User: The target is a tRNA ligase phosphodiesterase domain-containing protein from Alteromonas.

Target sequence: MAYSCYLVKPEQIKRIASPVHCNHFMHHITVDFGIPNNSPLPSNPNNVQVIGVASDDKAQALVVSVDGKKERSNGQVFHITVSTADNVKPVYSNRLLESGYTPINPINIDVEPSFVNW

Starting minibinder: MSEEEREERMKRIVERKMGRRLKRRGQELLDVENLPGRRFVVRYRRNGRRESVFVTLPRKGRVRIEPYQ

This is the structural model for those sequences.
């Protein structure tokens, strides 16, 4: 089982948002989850920007646009999980973002396309 | 020991353990990078292609591969 993603360096993300919960992540943007092991890497994007922030008592996430698009192919919003409370998995960020987010002036970030296989 | 020294020590442990695991599968370890919380991204080559896995080094027990969706 595999997924495609953009890897990010946590240092970049810490400059945008200080983690507010105890479990820290800040290391990737999921593109396509649950794809075959022989699926292609995502193309190199021209422009990846942090465009929003969201937080609740369980999780903290940044909203991302990839070449101007906010949504993955499955309709979920591109995001970086920053932090979660104890016993909260990063996938909860999808629930958090269903409630919306606070827009911010876009901030360019550098990413590395990758393929995660487990 | 400083935080930097602890991070470097953990990185070396992950390099050794993942290096052996990957080699048994005919795969080449390329790089190990520290992430927050005793986590790492491990870059490797499989069938000529660069891929990654996310890895946790627990204080006790074996290295774990975690998908993080």
């Amino acid at each position: 089982m595999a997924y495609s993603c953009y890897l990010v360096k946590p240092e970049q993300i810490k400059r945008i948002a200080s983690p507010v919960h105890c479990n820290h992540f800040m290391h990737h943007i999921t593109v396509d989850f649950g794809i075959p092991n022989n699926s292609p890497l995502p193309s190199n994007p021209n422009n990846v920007q942090v465009i929003g922030v969201a937080s609740d008592d369980k999780a903290q996430a940044l909203v991302v646009s990839v070449d101007g698009k906010k949504e993955r192919s499955n309709g979920q919003v591109f995001h970086i999980t920053v932090s979660t409370a104890d016993n909260v998995k990063p996938v909860y960020s999808n629930r958090l973002l269903e409630s919306g987010y606070t827009p911010i002036n876009p901030i360019n970030i550098d990413v590395e396309p990758s393929f995660v296989n487990w | 020991m400083s935080e930097e020294e602890r991070e470097e020590r953990m990185k070396r442990i992950v390099e050794r353990k993942m290096g052996r695991r990957l080699k048994r599968r005919g795969q080449e370890l390329l790089d190990v990078e520290n992430l927050p919380g005793r986590r790492f991204v491990v870059r490797y080559r499989r069938n000529g292609r660069r891929e990654s896995v996310f890895v946790t080094l627990p204080r006790k027990g074996r290295v774990r591969i975690e998908p993080y969706q």

Expert: All structures and binding outcomes here are computed predictions, not measurements.

User: What happens with arginine in place of the binder's Pro67 and phenylalanine in place of Tyr68?

Expert: Predicted binding is stronger, and this mutant becomes the parent. In the binder's tail, Arg67 trades proline's packing against target Trp118 for hydrogen bonds to the backbone of target Met1 and Trp118. Phe68 still rests on target Phe25 and His27 and adds Pro90. The binder's helix also settles against Trp118.

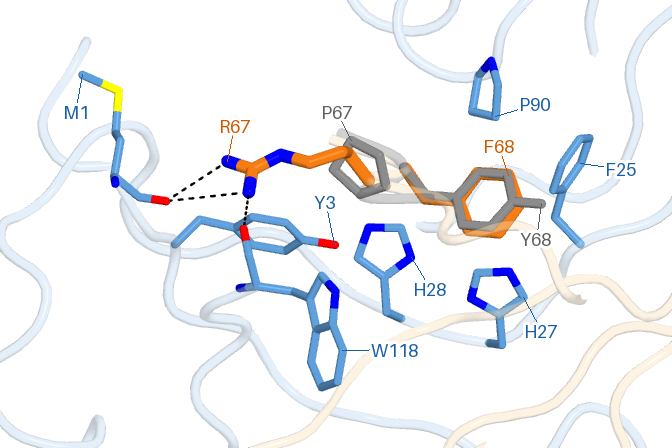
Arg67 and Phe68 near target Met1, Phe25, His27 and Trp118, with old side chains gray, new ones orange and target residues blue. Only one of the repeated predictions is pictured each time, with dashes for its possible hydrogen bonds; the text follows the consensus of the predictions, so the two can differ.

User: And tyrosine back in place of Phe68?

Expert: This is predicted to boost binding, giving a new parent. Tyr68 keeps the ring's contacts and also packs against target His28, so a polar aromatic may suit this histidine-lined patch. Only Arg67 now differs from the start, which credits it with the gain so far.

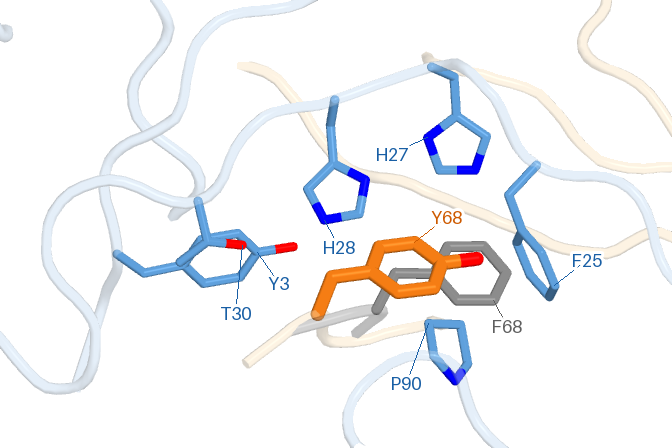
Tyrosine in place of Phe68, near target Phe25, His27, His28 and Pro90.

User: What about arginine in place of Glu33, threonine in place of Arg46, and isoleucine in place of both Arg50 and Glu66?

Expert: Predicted binding is much weaker, so the parent stays. On the binder's first strand, Glu33's salt bridge to target Lys9 gives way to one from Arg33 to target Glu112. The other replaced residues only graze the target. Positive charge near Lys9 may be unfavorable, but no substitution is isolated.

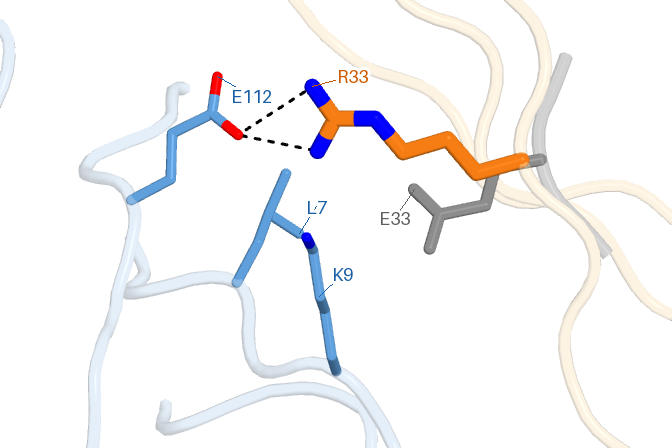
Arginine in place of Glu33, near target Leu7, Lys9 and Glu112.

User: Tyrosine in place of Arg25?

Expert: That is predicted to diminish binding greatly. Arg25, in the binder's helix, lies against target Trp118, whereas tyrosine finds no lasting contact, and binder Met18, Arg21 and Leu22 lose Trp118 too. A flexible, positively charged side chain probably suits this terminal tryptophan better than a rigid ring.

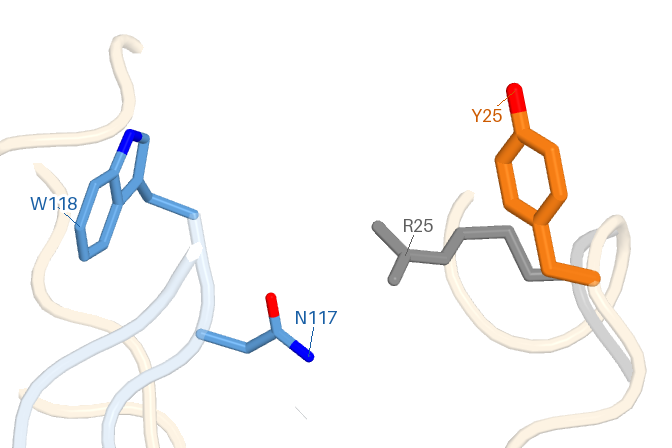
Tyrosine in place of Arg25, near target Asn117 and Trp118.

User: How about glutamine in place of Arg39, lysine in place of Tyr44, valine in place of Ser52 and serine in place of Pro58?

Expert: Predicted binding is stronger, and all four carry forward into the new parent. On the third strand, Val52 exchanges a hydrogen bond to target Ser114 for packing against Ser114 and Val116, and its backbone pairs with Asn117 as well as Phe115. Valine's preference for strands may help. Gln39 adds a hydrogen bond to target His27. Lys44 keeps a bond to the target's Asn117 backbone but gives up packing against Trp118, and Ser58 makes no stable contact. The credit belongs to the group.

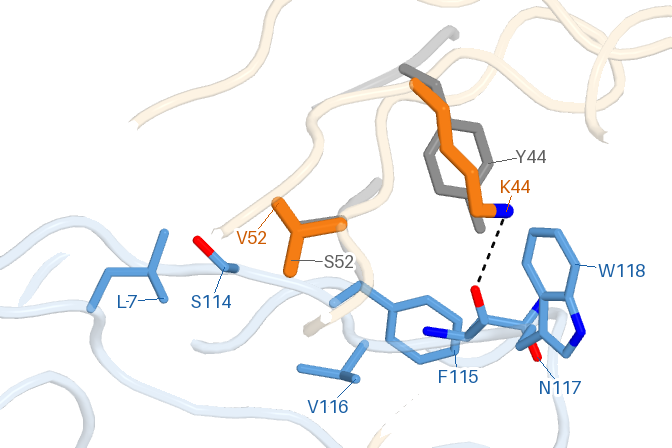
Val52 and Lys44 replacing serine and tyrosine, along target Ser114 to Trp118.

User: Leucine in place of Glu33, with alanine in place of Arg43?

Expert: Predicted binding is essentially unchanged, and the parent stays. Their salt bridges to target Lys9 and Glu112 disappear. Possibly in compensation, Arg43's charge no longer sits near Lys9, and binder Arg50 picks up Glu112.

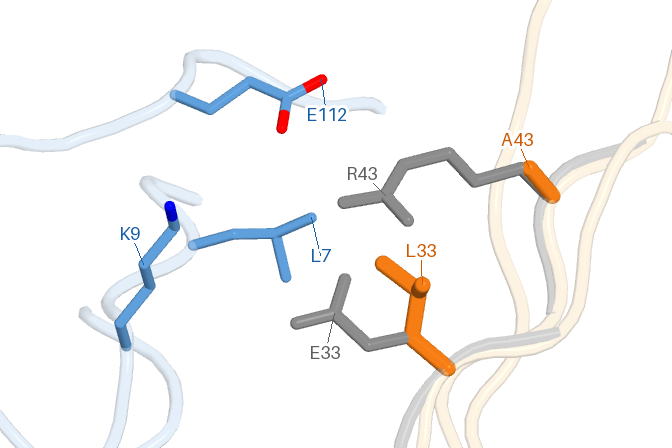
The Leu33 and Ala43 substitutions, near target Lys9 and Glu112.

User: What of isoleucine in place of Gln39, lysine in place of Arg43, and threonine in place of both Glu51 and Tyr68?

Expert: Together they are predicted to diminish binding. Thr68 leaves tyrosine's patch and touches target Lys89 instead. Ile39 loses the hydrogen bonds to target His24 and His27, and Lys43 loses target Glu112, while Thr51 preserves glutamate's contacts. Positions 39 and 68 seem the likeliest causes.

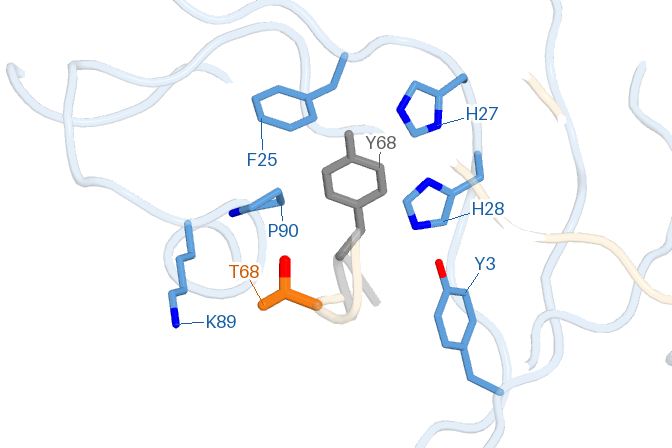
Threonine in place of Tyr68, near target Phe25, His27, Lys89 and Pro90.

User: Leucine in place of Arg50?

Expert: Predicted binding is about the same, and the parent keeps arginine. Either side chain merely brushes target Phe115, which probably explains the tolerance.

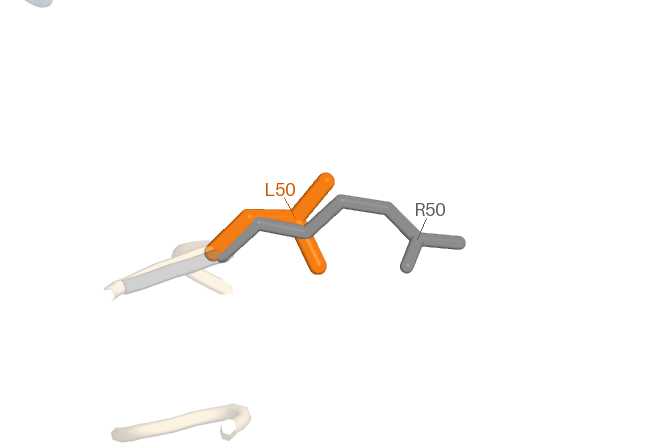
Leucine in place of Arg50, with no target residue close enough to draw.

User: Methionine in place of Gln39?

Expert: Predicted binding is weaker. Methionine still leans on target Phe25 from the second strand, but lacks glutamine's hydrogen bonds to the target's His24 backbone and His27, suggesting that this loop prefers a polar partner. The binder's helix also loses contacts with target Trp118.

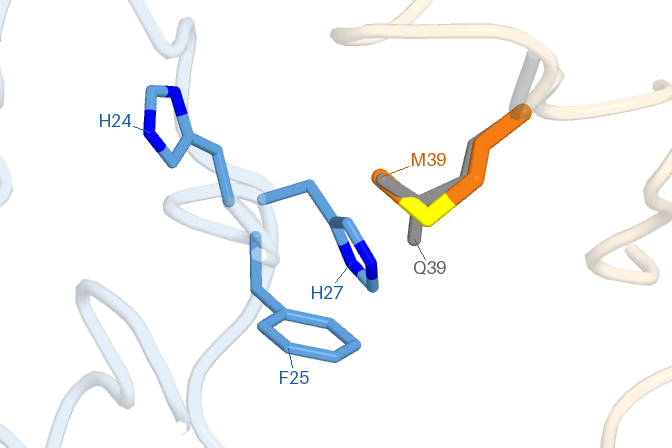
Methionine in place of Gln39, near target His24, Phe25 and His27.

User: Serine in place of Val52, plus asparagine in place of Tyr68?

Expert: The pair is predicted to diminish binding. Ser52 keeps the backbone pairing and bonds to target Ser114 but no longer covers Val116. Of tyrosine's packing partners, Asn68 retains only target His27. Lost nonpolar contact at either site could be responsible.

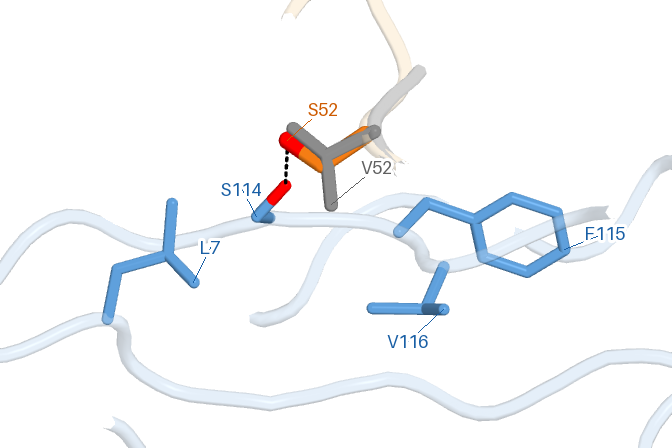
Serine in place of Val52, near target Ser114, Phe115 and Val116.

User: And those two with isoleucine in place of both Arg21 and Gln69?

Expert: Predicted binding is again weaker than the parent's. Ser52 behaves as before, Ile21 loses target Trp118, and Asn68 only skims target Phe33. Ile69 shifts from target Phe33 and Val91 to Phe25 and His27, apparently without making up for the losses.

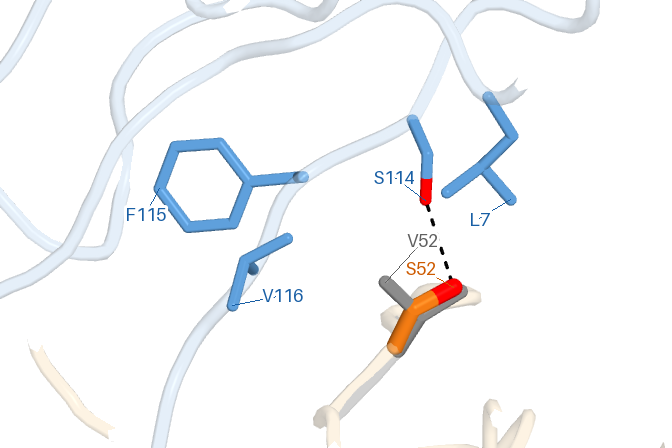
Serine in place of Val52, beside target Leu7, Ser114 and Val116.

User: What about valine in place of Leu35 and isoleucine in place of Phe54?

Expert: Predicted binding is far weaker. Val35 keeps leucine's contacts with target Pro10 and His27. On the third strand, Ile54 holds target His27 and Val116 but loses Leu7 and His28, and the helix sheds contacts with target Trp118. Phenylalanine's broad ring probably spans a surface that isoleucine cannot.

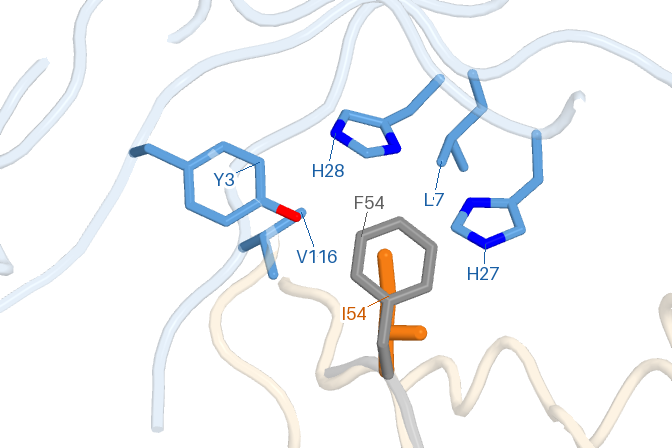
Isoleucine in place of Phe54, near target Leu7, His27, His28 and Val116.

User: Alanine in place of Arg49, leucine in place of Glu51, valine in place of Arg67 and arginine in place of Tyr68?

Expert: This mutant is predicted to diminish binding sharply. Ala49 loses hydrogen bonds to the target backbone at Asn38 and Ser39, along with packing against Phe115. Leu51 drops the bond to target Asn117, Val67 loses target Tyr3, and Arg68 leaves tyrosine's patch. The damage is too widespread to blame on one substitution.

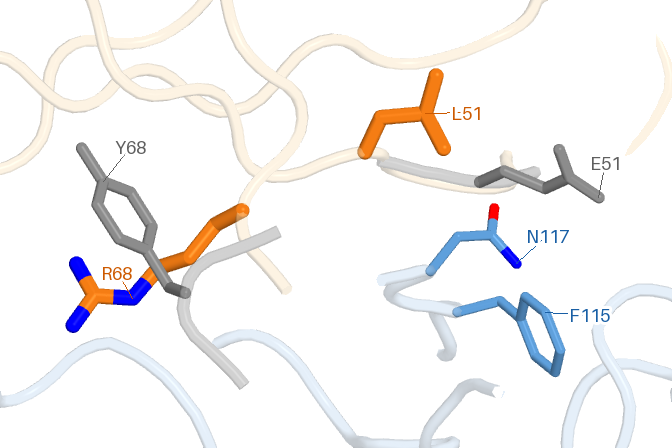
Arg68 and Leu51 with target Phe115 and Asn117, the parent overlaid on the new pose.

User: Lysine in place of Gln39, alanine in place of Val52, proline in place of Arg67 and histidine in place of Gln69?

Expert: Much weaker binding is predicted. Lys39 loses the bond to target His27, Ala52 the packing against target Ser114 and Val116, and His69 the backbone bond to target Thr30. Pro67 touches target Trp118 while the helix loses contacts there. Undoing the favorable Arg67 probably contributes.

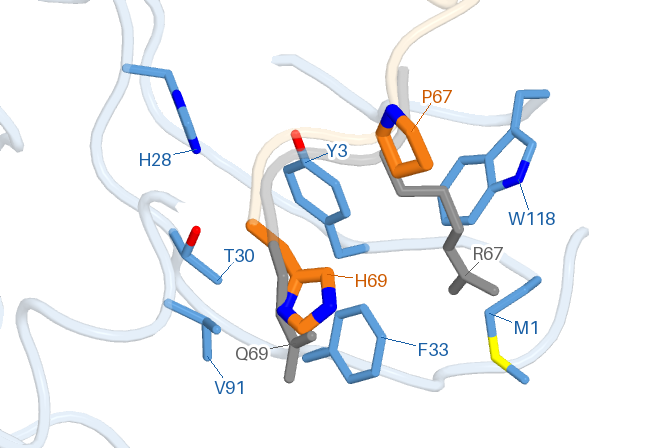
The His69 and Pro67 substitutions, near target Tyr3, Thr30, Phe33 and Trp118.

User: Methionine in place of Arg49, with tryptophan in place of Val52?

Expert: Predicted binding falls steeply. Met49 keeps none of arginine's contacts. Trp52 reaches target Leu7 and Glu112 but loses the backbone pairing with Phe115 and Asn117, perhaps because its bulk pries the strands apart. Either substitution could dominate.

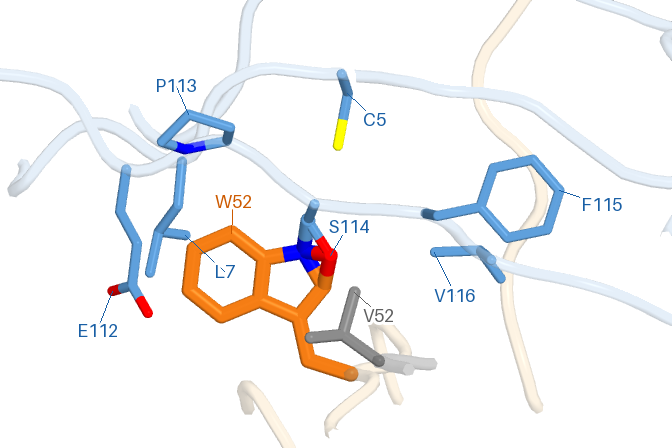
Tryptophan in place of Val52, near target Leu7, Glu112 and Ser114.

User: Phenylalanine in place of both Arg25 and Leu35, glycine in place of Arg49 and serine in place of Phe54?

Expert: Predicted binding is far weaker. In the parent, these positions touch target Trp118, Pro10, Phe115 and Leu7, respectively. The mutant cannot be placed reliably on the target, so no new contacts explain the result.

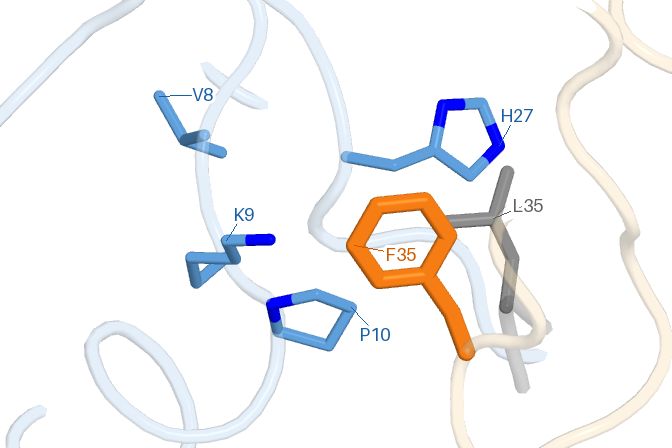
Phenylalanine in place of Leu35, overlaid on the parent's pose near target Pro10 and His27.

User: Which design is best overall, and what does this target want?

Expert: The parent carrying Gln39, Lys44, Val52, Ser58 and Arg67 is best, with much stronger predicted binding than the start.

Its sequence: MSEEEREERMKRIVERKMGRRLKRRGQELLDVENLPGRQFVVRKRRNGRREVVFVTLSRKGRVRIERYQ

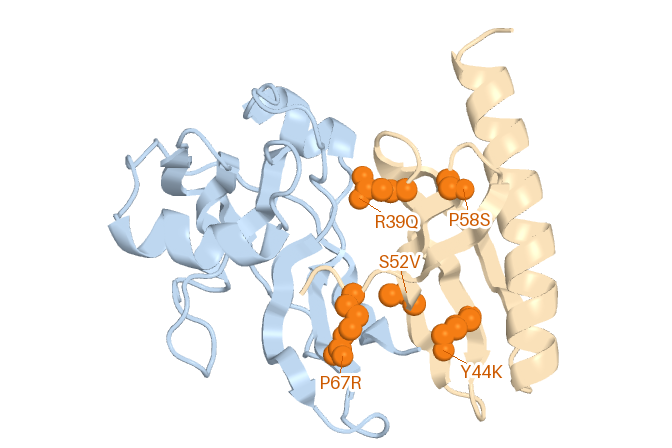
The final complex, target pale blue and binder pale orange, with side chains that differ from the start as orange spheres.

The predictions favor a binder strand paired with target Phe115 and Asn117, with compact, nonpolar valine at 52. They favor aromatic rings at 54 and 68 around target His27 and His28, and hydrogen-bonding glutamine at 39. Arginine suits 25, against target Trp118, and 67, in the tail, and probably also 49, beside target Asn38 and Ser39.

Binder position 50 tolerates leucine, and the charges at 33 and 43 can be removed together. The predictions argue against tyrosine at 25 and methionine at 39 and, from combined substitutions only, against shrinking or greatly enlarging 52, stripping Arg49, or removing the rings at 54 and 68.